Engineer: The target is an acyl carrier protein from Eubacteriales: MFMFDKVKQLLVEELQIDESEITLDAELSRDLGINSIDLADLILRCEEQFNIEIPEDDANEFITVGDVVNYLESL

The starting binder is an antibody Fv, numbered sequentially along each chain: VH: QVQLVQSGAEVKKPGASVKVSCKAFGYTFTDYNMHWVRQAPGQGLEWVGWINPKRGRTNYAQKFQGRVTMTRDTSISTAYMELSRLRSDDTAVYYCARPQEPDYYGFIWGQGTMVTVSS VL: DIQMTQSPSSVSASVGDRVTIACRASESVSKYLNWYQQRPGKAPQLLIYAASNLHSGVPSRFSGSGSGTDFTLTINSLQPEDFATYYCQQILSRPTTFGGGTKLEIK

Predicted starting complex, target first:
């Protein structure tokens, strides 16, 4: 299972994002409607699911779904 | 079967505009972004931008910002790309393309539309 | 933007030869790298997705490898129908970007 598929599943299950709008180049805020509270929730779920810690400086660089996927792939 | 069918070839003078259409078949048009990619003769592939057909939101490559407008008509499952203030180096084949499912499987491509800009 | 550099820009080879085409990304794209084949006058067609997976119907003489920044497309027994230009594409980071292409000419 590719990391994209895992992140997509998190977005659908945790934030109820429409699955058809989730692409690698989709912007978390502008395209998916994720606000700062939603982003914090997403970060916490990523930390829990992957048993990692995501520093605020790193999370601040997340603009697209691809940015999240790329970060998680690099660990 | 997914198919993207584009409008016919266009010949334009510098300074004019061109609008290319891409009609989608075989899937729910609003479920996928529509990308536009161009290819100048003998050259490589250059991404122009995409439109989200459900919401109408667009994302353009910086090079085309201010000159390209992407629209769609969901009632006829058709996407459009309009490029203004044409110059000779805009001569290219323009493709519409839809991401596969999942999108990291690459693109499904239209047949291309040749746009020639000459004086 | 992530720059994709292909080499060589062109290659001449004989039927039966093994041909290797390289693609390098300016930043890691993990495995999110596709290969397309484009025959003259035609739209590109997907050949390989996610670095190494053959698209349905693609002959097994084609293979892809690599991860991160360095990727390779290999044709093990070149056939006359393989005359085409080959492009890599990264689709991890927006905007998606393509390599400059490798034109394969059959001797």
């Amino acid at each position: 299972m590719f990391m994209f598929d895992k992140v997509k599943q998190l977005l659908v299950e945790e934030l109820q994002i429409d699955e058809s709008e989730i692409t690698l180049d989709a912007e978390l805020s502008r395209d998916l409607g994720i606000n700062s509270i939603d982003l914090a929730d997403l970060i916490l779920r990523c930390e829990e699911q992957f048993n990692i810690e995501i520093p605020e400086d790193d999370a601040n660089e997340f603009i697209t779904v691809g940015d999240v996927v790329n970060y998680l792939e690099s660990l | 079967q997914v198919q993207l069918v584009q409008s016919g070839a266009e010949v334009k003078k510098p300074g004019a505009s061109v609008k290319v259409s891409c009609k989608a078949f075989g899937y729910t048009f609003t479920d996928y972004n529509m990308h536009w990619v161009r290819q100048a003769p003998g050259q490589g592939l250059e991404w122009v931008g995409w439109i989200n057909p459900k919401r109408g939101r667009t994302n353009y490559a910086q090079k085309f910002q201010g000159r390209v407008t992407m629209t769609r008509d969901t009632s006829i499952s058709t996407a459009y790309m309009e490029l203004s203030r044409l110059r000779s180096d805009d001569t290219a084949v323009y493709y519409c393309a839809r991401p596969q499912e999942p999108d990291y499987y690459g693109f499904i491509w239209g047949q291309g539309t040749m746009v020639t800009v000459s004086s | 933007d992530i720059q994709m550099t292909q080499s060589p820009s062109s290659v001449s080879a004989s039927v039966g030869d093994r041909v290797t085409i390289a693609c390098r990304a300016s930043e890691s794209v993990s495995k999110y790298l596709n290969w397309y084949q484009q025959r003259p006058g035609k739209a590109p067609q997907l050949l390989i997705y996610a670095a190494s997976n053959l698209h349905s119907g693609v002959p097994s003489r084609f293979s892809g490898s690599g991860s991160g920044t360095d990727f390779t497309l290999t044709i093990n027994s070149l056939q006359p129908e393989d005359f085409a230009t080959y492009y890599c594409q990264q689709i991890l980071s927006r905007p998606t970007t393509f390599g400059g292409g490798t034109k394969l000419e059959i001797k």

Where do they meet?

Analyst: The heavy chain covers an acidic stretch of the target from Asp18 to Asp31. The light chain lies against target Gly66 to Glu73, and both reach a hydrophobic patch of Phe2, Phe4 and Leu24. Every structure and binding effect here is computed, not measured.

Engineer: The first round is heavy R57Y/Y104A. Arg57 forms salt bridges with target Glu27 and Asp31, while Tyr104 rests on Phe2 and Phe4 and hydrogen-bonds to Asp5. What happens?

Analyst: The modelled interaction gets much weaker, so the starting design stays the parent. No reliable pose emerges, and either loss could be responsible.

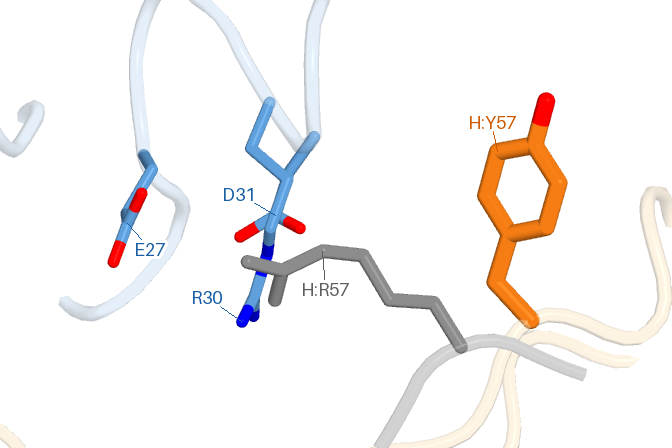
Heavy R57Y near target Glu27, Arg30 and Asp31, with the old side chain gray, the new orange and the target's residues blue. Dashes in these pictures mark polar contacts in a single prediction; the description keeps to bonds found in a majority of the models.

Engineer: And heavy R55H with light L92T? Arg55 pairs with target Glu21, and Leu92 sits against target Gly66, Val69 and Asn70.

Analyst: The pair weakens the modelled interaction. His55 hydrogen-bonds to Glu21, Thr92 only grazes the target, and heavy Trp50 loses target Asp25. Losing the salt bridge or the packing could each contribute.

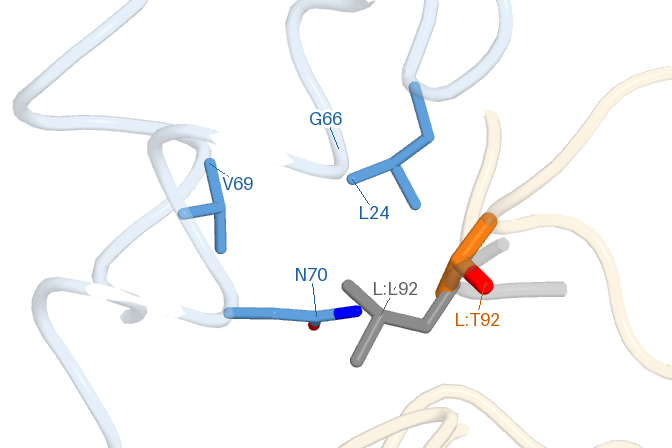
Light L92T beside target Gly66, Val69 and Asn70.

Engineer: What about light Y32M? Tyr32 touches target Phe2, Phe4, Leu24 and Val69, and hydrogen-bonds to Glu73 and the Phe4 backbone.

Analyst: The predicted interaction is far weaker, with no dependable pose. Methionine is hydrophobic but lacks the ring and hydroxyl, which probably let tyrosine pack and hydrogen-bond at once.

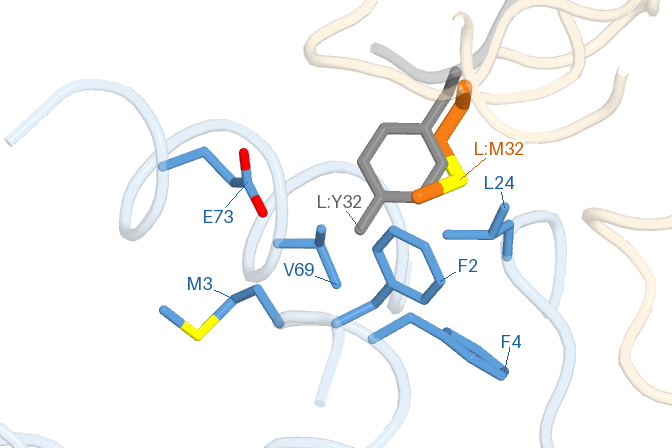
Light Y32M among target Phe2, Phe4, Leu24, Val69 and Glu73.

Engineer: Light L92S changes only the leucine lying on the target helix at Gly66, Val69 and Asn70.

Analyst: That gives a weaker modelled interaction and an uncertain placement. Serine is probably too small and polar to cover that surface.

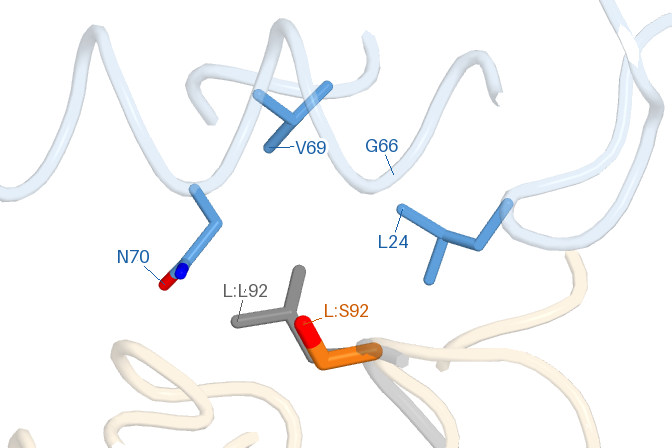
Light L92S facing target Gly66, Val69 and Asn70.

Engineer: Next is heavy D31S/D103Y. Heavy Asp31 touches target Ser20, while Asp103 contacts target Thr23 and Leu24 and hydrogen-bonds to the Leu24 backbone.

Analyst: In the model, the interaction weakens sharply, and the new contacts are unresolved. Tyrosine may be too bulky so near the backbone, but the two edits cannot be separated.

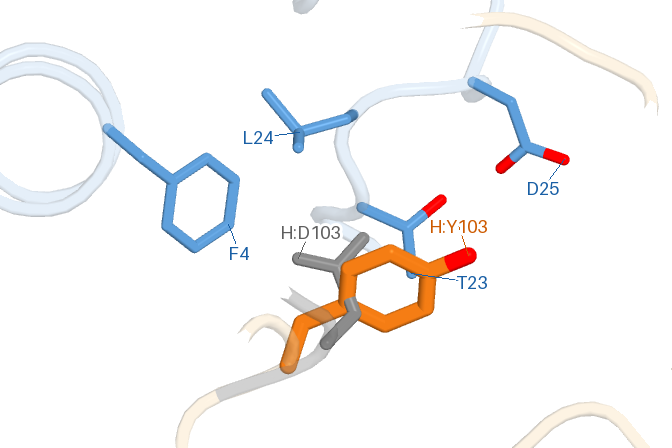
Heavy D103Y next to target Thr23, Leu24 and Asp25.

Engineer: How about heavy D31E/N33R? Heavy Asp31 lies on target Ser20, and Asn33 just brushes target Thr23 and Asp25.

Analyst: The modelled interaction gets stronger, and this becomes the parent. Glu31 hydrogen-bonds to Ser20. Arg33 hydrogen-bonds to Thr23 and forms salt bridges with target Asp25 and Asp31, though heavy Arg55 loses its bridge to Glu21. The longer side chains seem to reach polar partners better, with arginine also complementing the acidic surface.

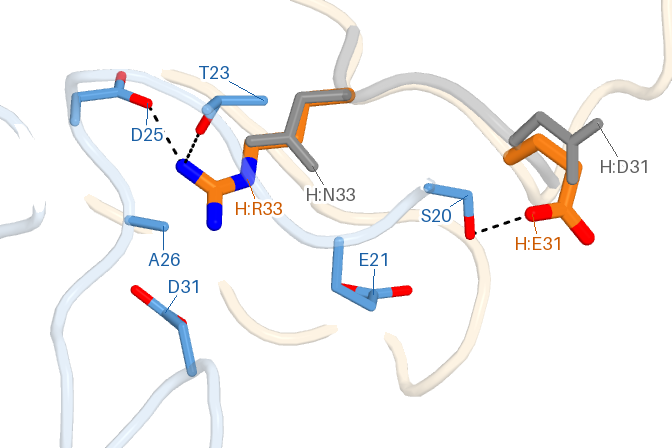
Heavy D31E/N33R with target Ser20, Thr23, Asp25 and Asp31.

Engineer: Heavy Y104D replaces the ring that contacts target Phe2, Phe4 and Asp5. What follows?

Analyst: A much weaker predicted interaction, without a trustworthy pose. Aspartate likely gives up aromatic packing while bringing a negative charge close to Asp5.

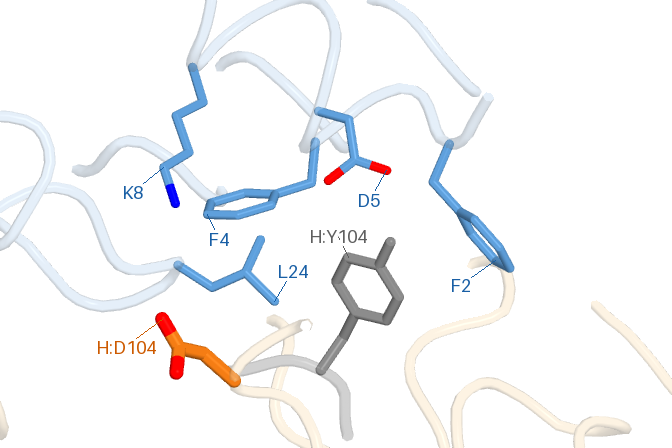
Heavy Y104D, overlaid on the parent's pose, near target Phe2, Phe4 and Asp5.

Engineer: And light R94S? Arg94 contacts target Asp25 and Thr64 and forms a salt bridge with Glu27.

Analyst: The modelled interaction is essentially unchanged, so the parent stays. Ser94 touches only Asp25, suggesting that this salt bridge adds little overall.

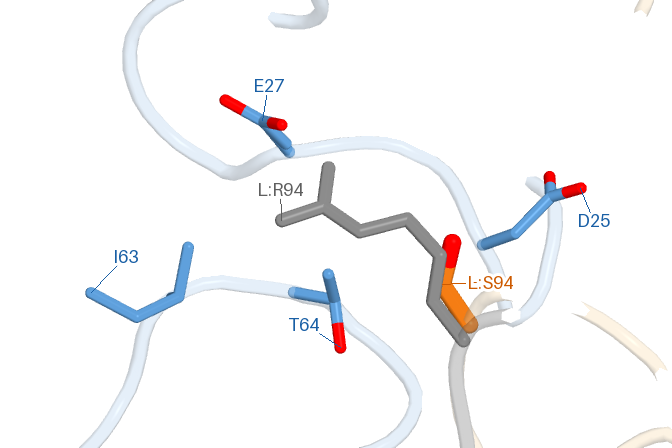
Light R94S by target Asp25, Glu27 and Thr64.

Engineer: What does light L92T do alone, where leucine meets target Gly66, Val69 and Asn70?

Analyst: It makes the modelled interaction far weaker and leaves the pose in doubt. As with serine, a short polar side chain seems unable to replace leucine's packing.

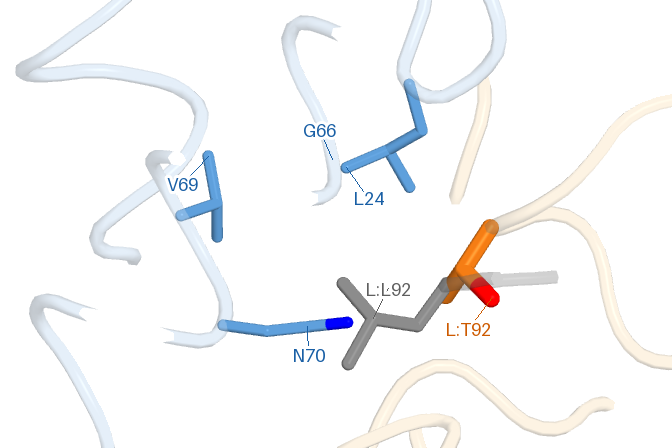
Light L92T with target Leu24, Gly66, Val69 and Asn70.

Engineer: Heavy R33H changes the arginine that reaches target Thr23, Asp25 and Asp31.

Analyst: The predicted interaction weakens greatly. His33 only skims target Glu21 and Thr23, and the Glu21 salt bridge passes from heavy Lys54 to Arg55. Light Ser30 and Leu92 also lose some packing. This single edit shows that Arg33 matters in the model, probably for its length and charge.

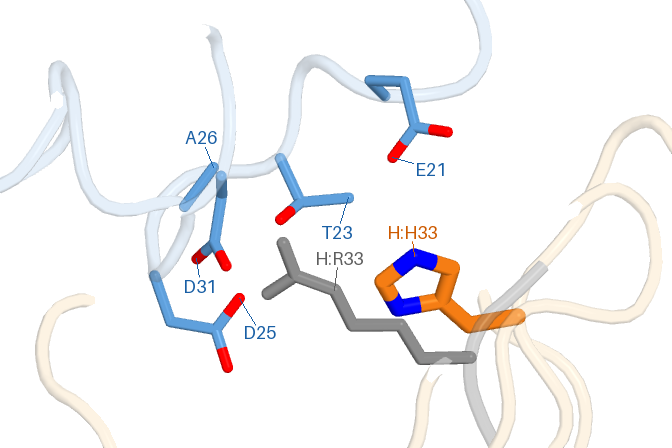
Heavy R33H near target Glu21, Thr23, Asp25 and Asp31.

Engineer: The next round is heavy R57Y/D103Y. Arg57 pairs with target Glu27 and Asp31. Asp103 bonds to the target's Leu24 backbone, close to the like-charged Asp25.

Analyst: The modelled interaction comes out much weaker, with no clear pose. Tyrosines cannot form those salt bridges and may crowd the loop, though neither edit is tested alone.

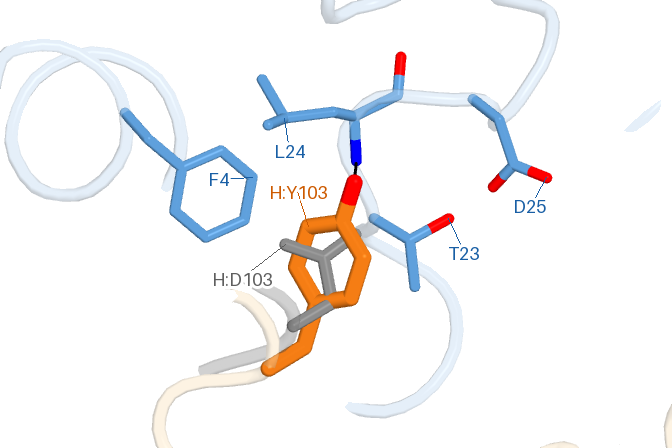
Heavy D103Y beside target Phe4, Thr23, Leu24 and Asp25.

Engineer: What about light K31Y? Lys31 leans on target Phe2.

Analyst: It strengthens the modelled interaction and joins the parent. Tyr31 keeps the Phe2 contact and adds packing and a hydrogen bond with target Glu73. A ring with a hydroxyl plausibly suits this mix of aromatic and acidic neighbours. Elsewhere, heavy Trp50 gains contact with target Asp31, while heavy Arg33 loses its Asp25 bridge.

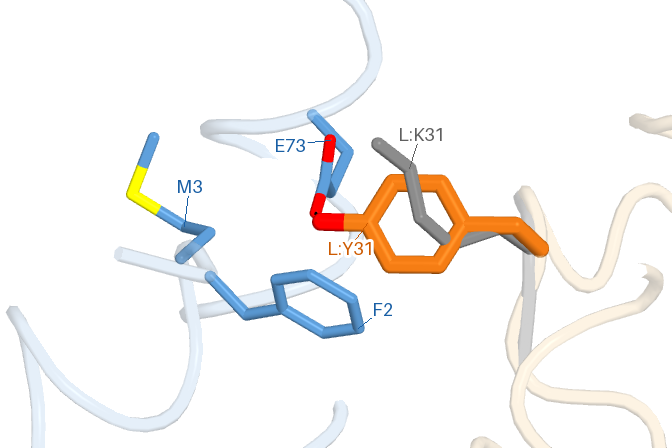
Light K31Y with target Phe2, Met3 and Glu73.

Engineer: And heavy K54R/Y104R? Lys54 bridges to target Asp18 and Glu21 and hydrogen-bonds to Ser20. Tyr104 covers target Phe2, Phe4 and Asp5.

Analyst: The interaction is predicted to be far weaker, and its geometry is unsettled. Losing the ring would fit the other Tyr104 replacements, but Arg54 may contribute.

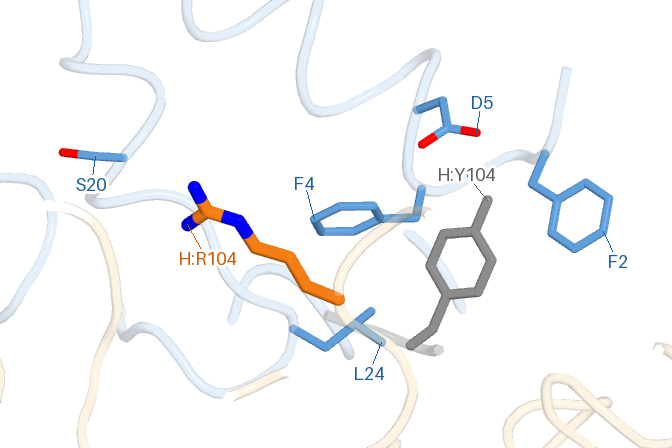
Heavy Y104R, overlaid on the parent's pose, by target Phe2, Phe4 and Asp5.

Engineer: Then heavy R55K/P102A. Arg55 now scarcely reaches target Asp31, and Pro102 rests on target Phe4.

Analyst: Here the modelled interaction gets weaker. Lys55 touches target Glu21, but Ala102 makes no consistent contact. Heavy Arg33 gains a hydrogen bond to target Thr23, while heavy Lys54 and Glu101 lose their bridges to target Glu21 and Lys8. Removing proline may loosen its loop, although either edit could be the cause.

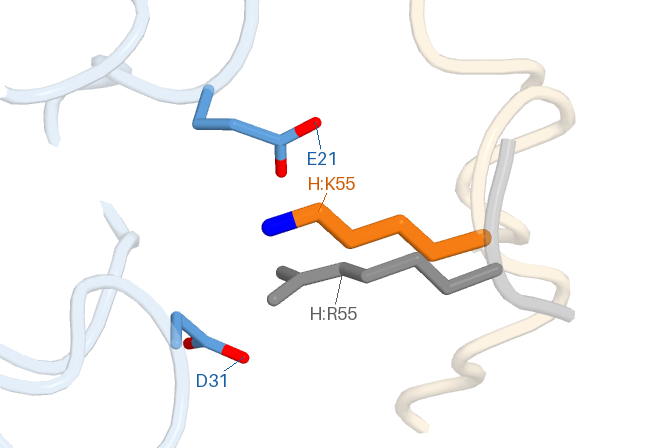
Heavy R55K near target Glu21 and Asp31.

Engineer: How does light R94H fare? Arg94 still meets target Asp25, Glu27 and Thr64.

Analyst: The modelled interaction grows stronger, and the edit is kept. His94 touches only Asp25. Heavy Arg57 picks up a salt bridge to Glu27 relative to the parent, and heavy Asp103 sits near the like-charged Asp25. Serine makes the same direct contact without a gain, so these contacts don't fully explain the result.

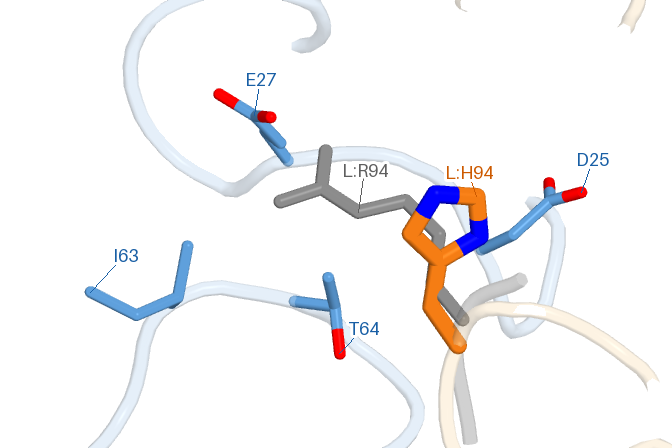
Light R94H alongside target Asp25, Glu27 and Thr64.

Engineer: Which design is best overall?

Analyst: The one with heavy D31E/N33R and light K31Y/R94H, whose modelled interaction is far stronger than at the start: VH: QVQLVQSGAEVKKPGASVKVSCKAFGYTFTEYRMHWVRQAPGQGLEWVGWINPKRGRTNYAQKFQGRVTMTRDTSISTAYMELSRLRSDDTAVYYCARPQEPDYYGFIWGQGTMVTVSS VL: DIQMTQSPSSVSASVGDRVTIACRASESVSYYLNWYQQRPGKAPQLLIYAASNLHSGVPSRFSGSGSGTDFTLTINSLQPEDFATYYCQQILSHPTTFGGGTKLEIK

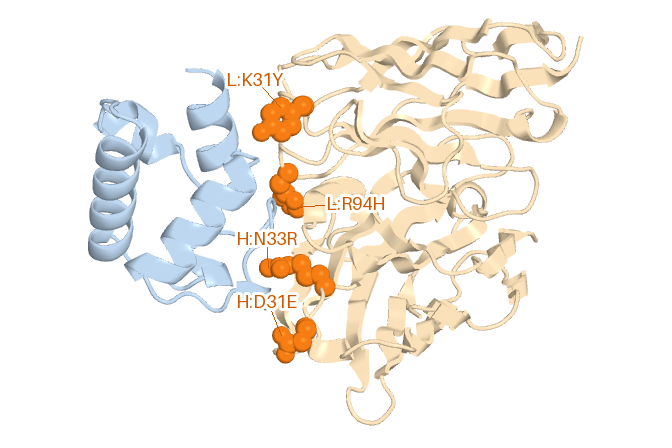
The final complex, with the target pale blue, the binder pale orange and the edited side chains as orange spheres.

Engineer: So what does this target want from a binder?

Analyst: Along the acidic stretch, the predictions favor long, positive side chains: heavy Arg33 most clearly, and probably Lys54 and Arg57. Heavy Glu31 adds a hydrogen bond, though its own benefit is untested. Around target Phe2 and Phe4 they favor tyrosines that both pack and hydrogen-bond, namely heavy Tyr104 and light Tyr31 and Tyr32. Against the helix at target Val69 they favor hydrophobic light Leu92, and at light position 94 they prefer histidine to arginine.

They disfavor replacing light Tyr32 or heavy Tyr104, shortening heavy Arg33 to histidine, and putting small polar residues at light position 92. Paired edits also caution against tyrosine at heavy positions 57 and 103, and against removing heavy Pro102.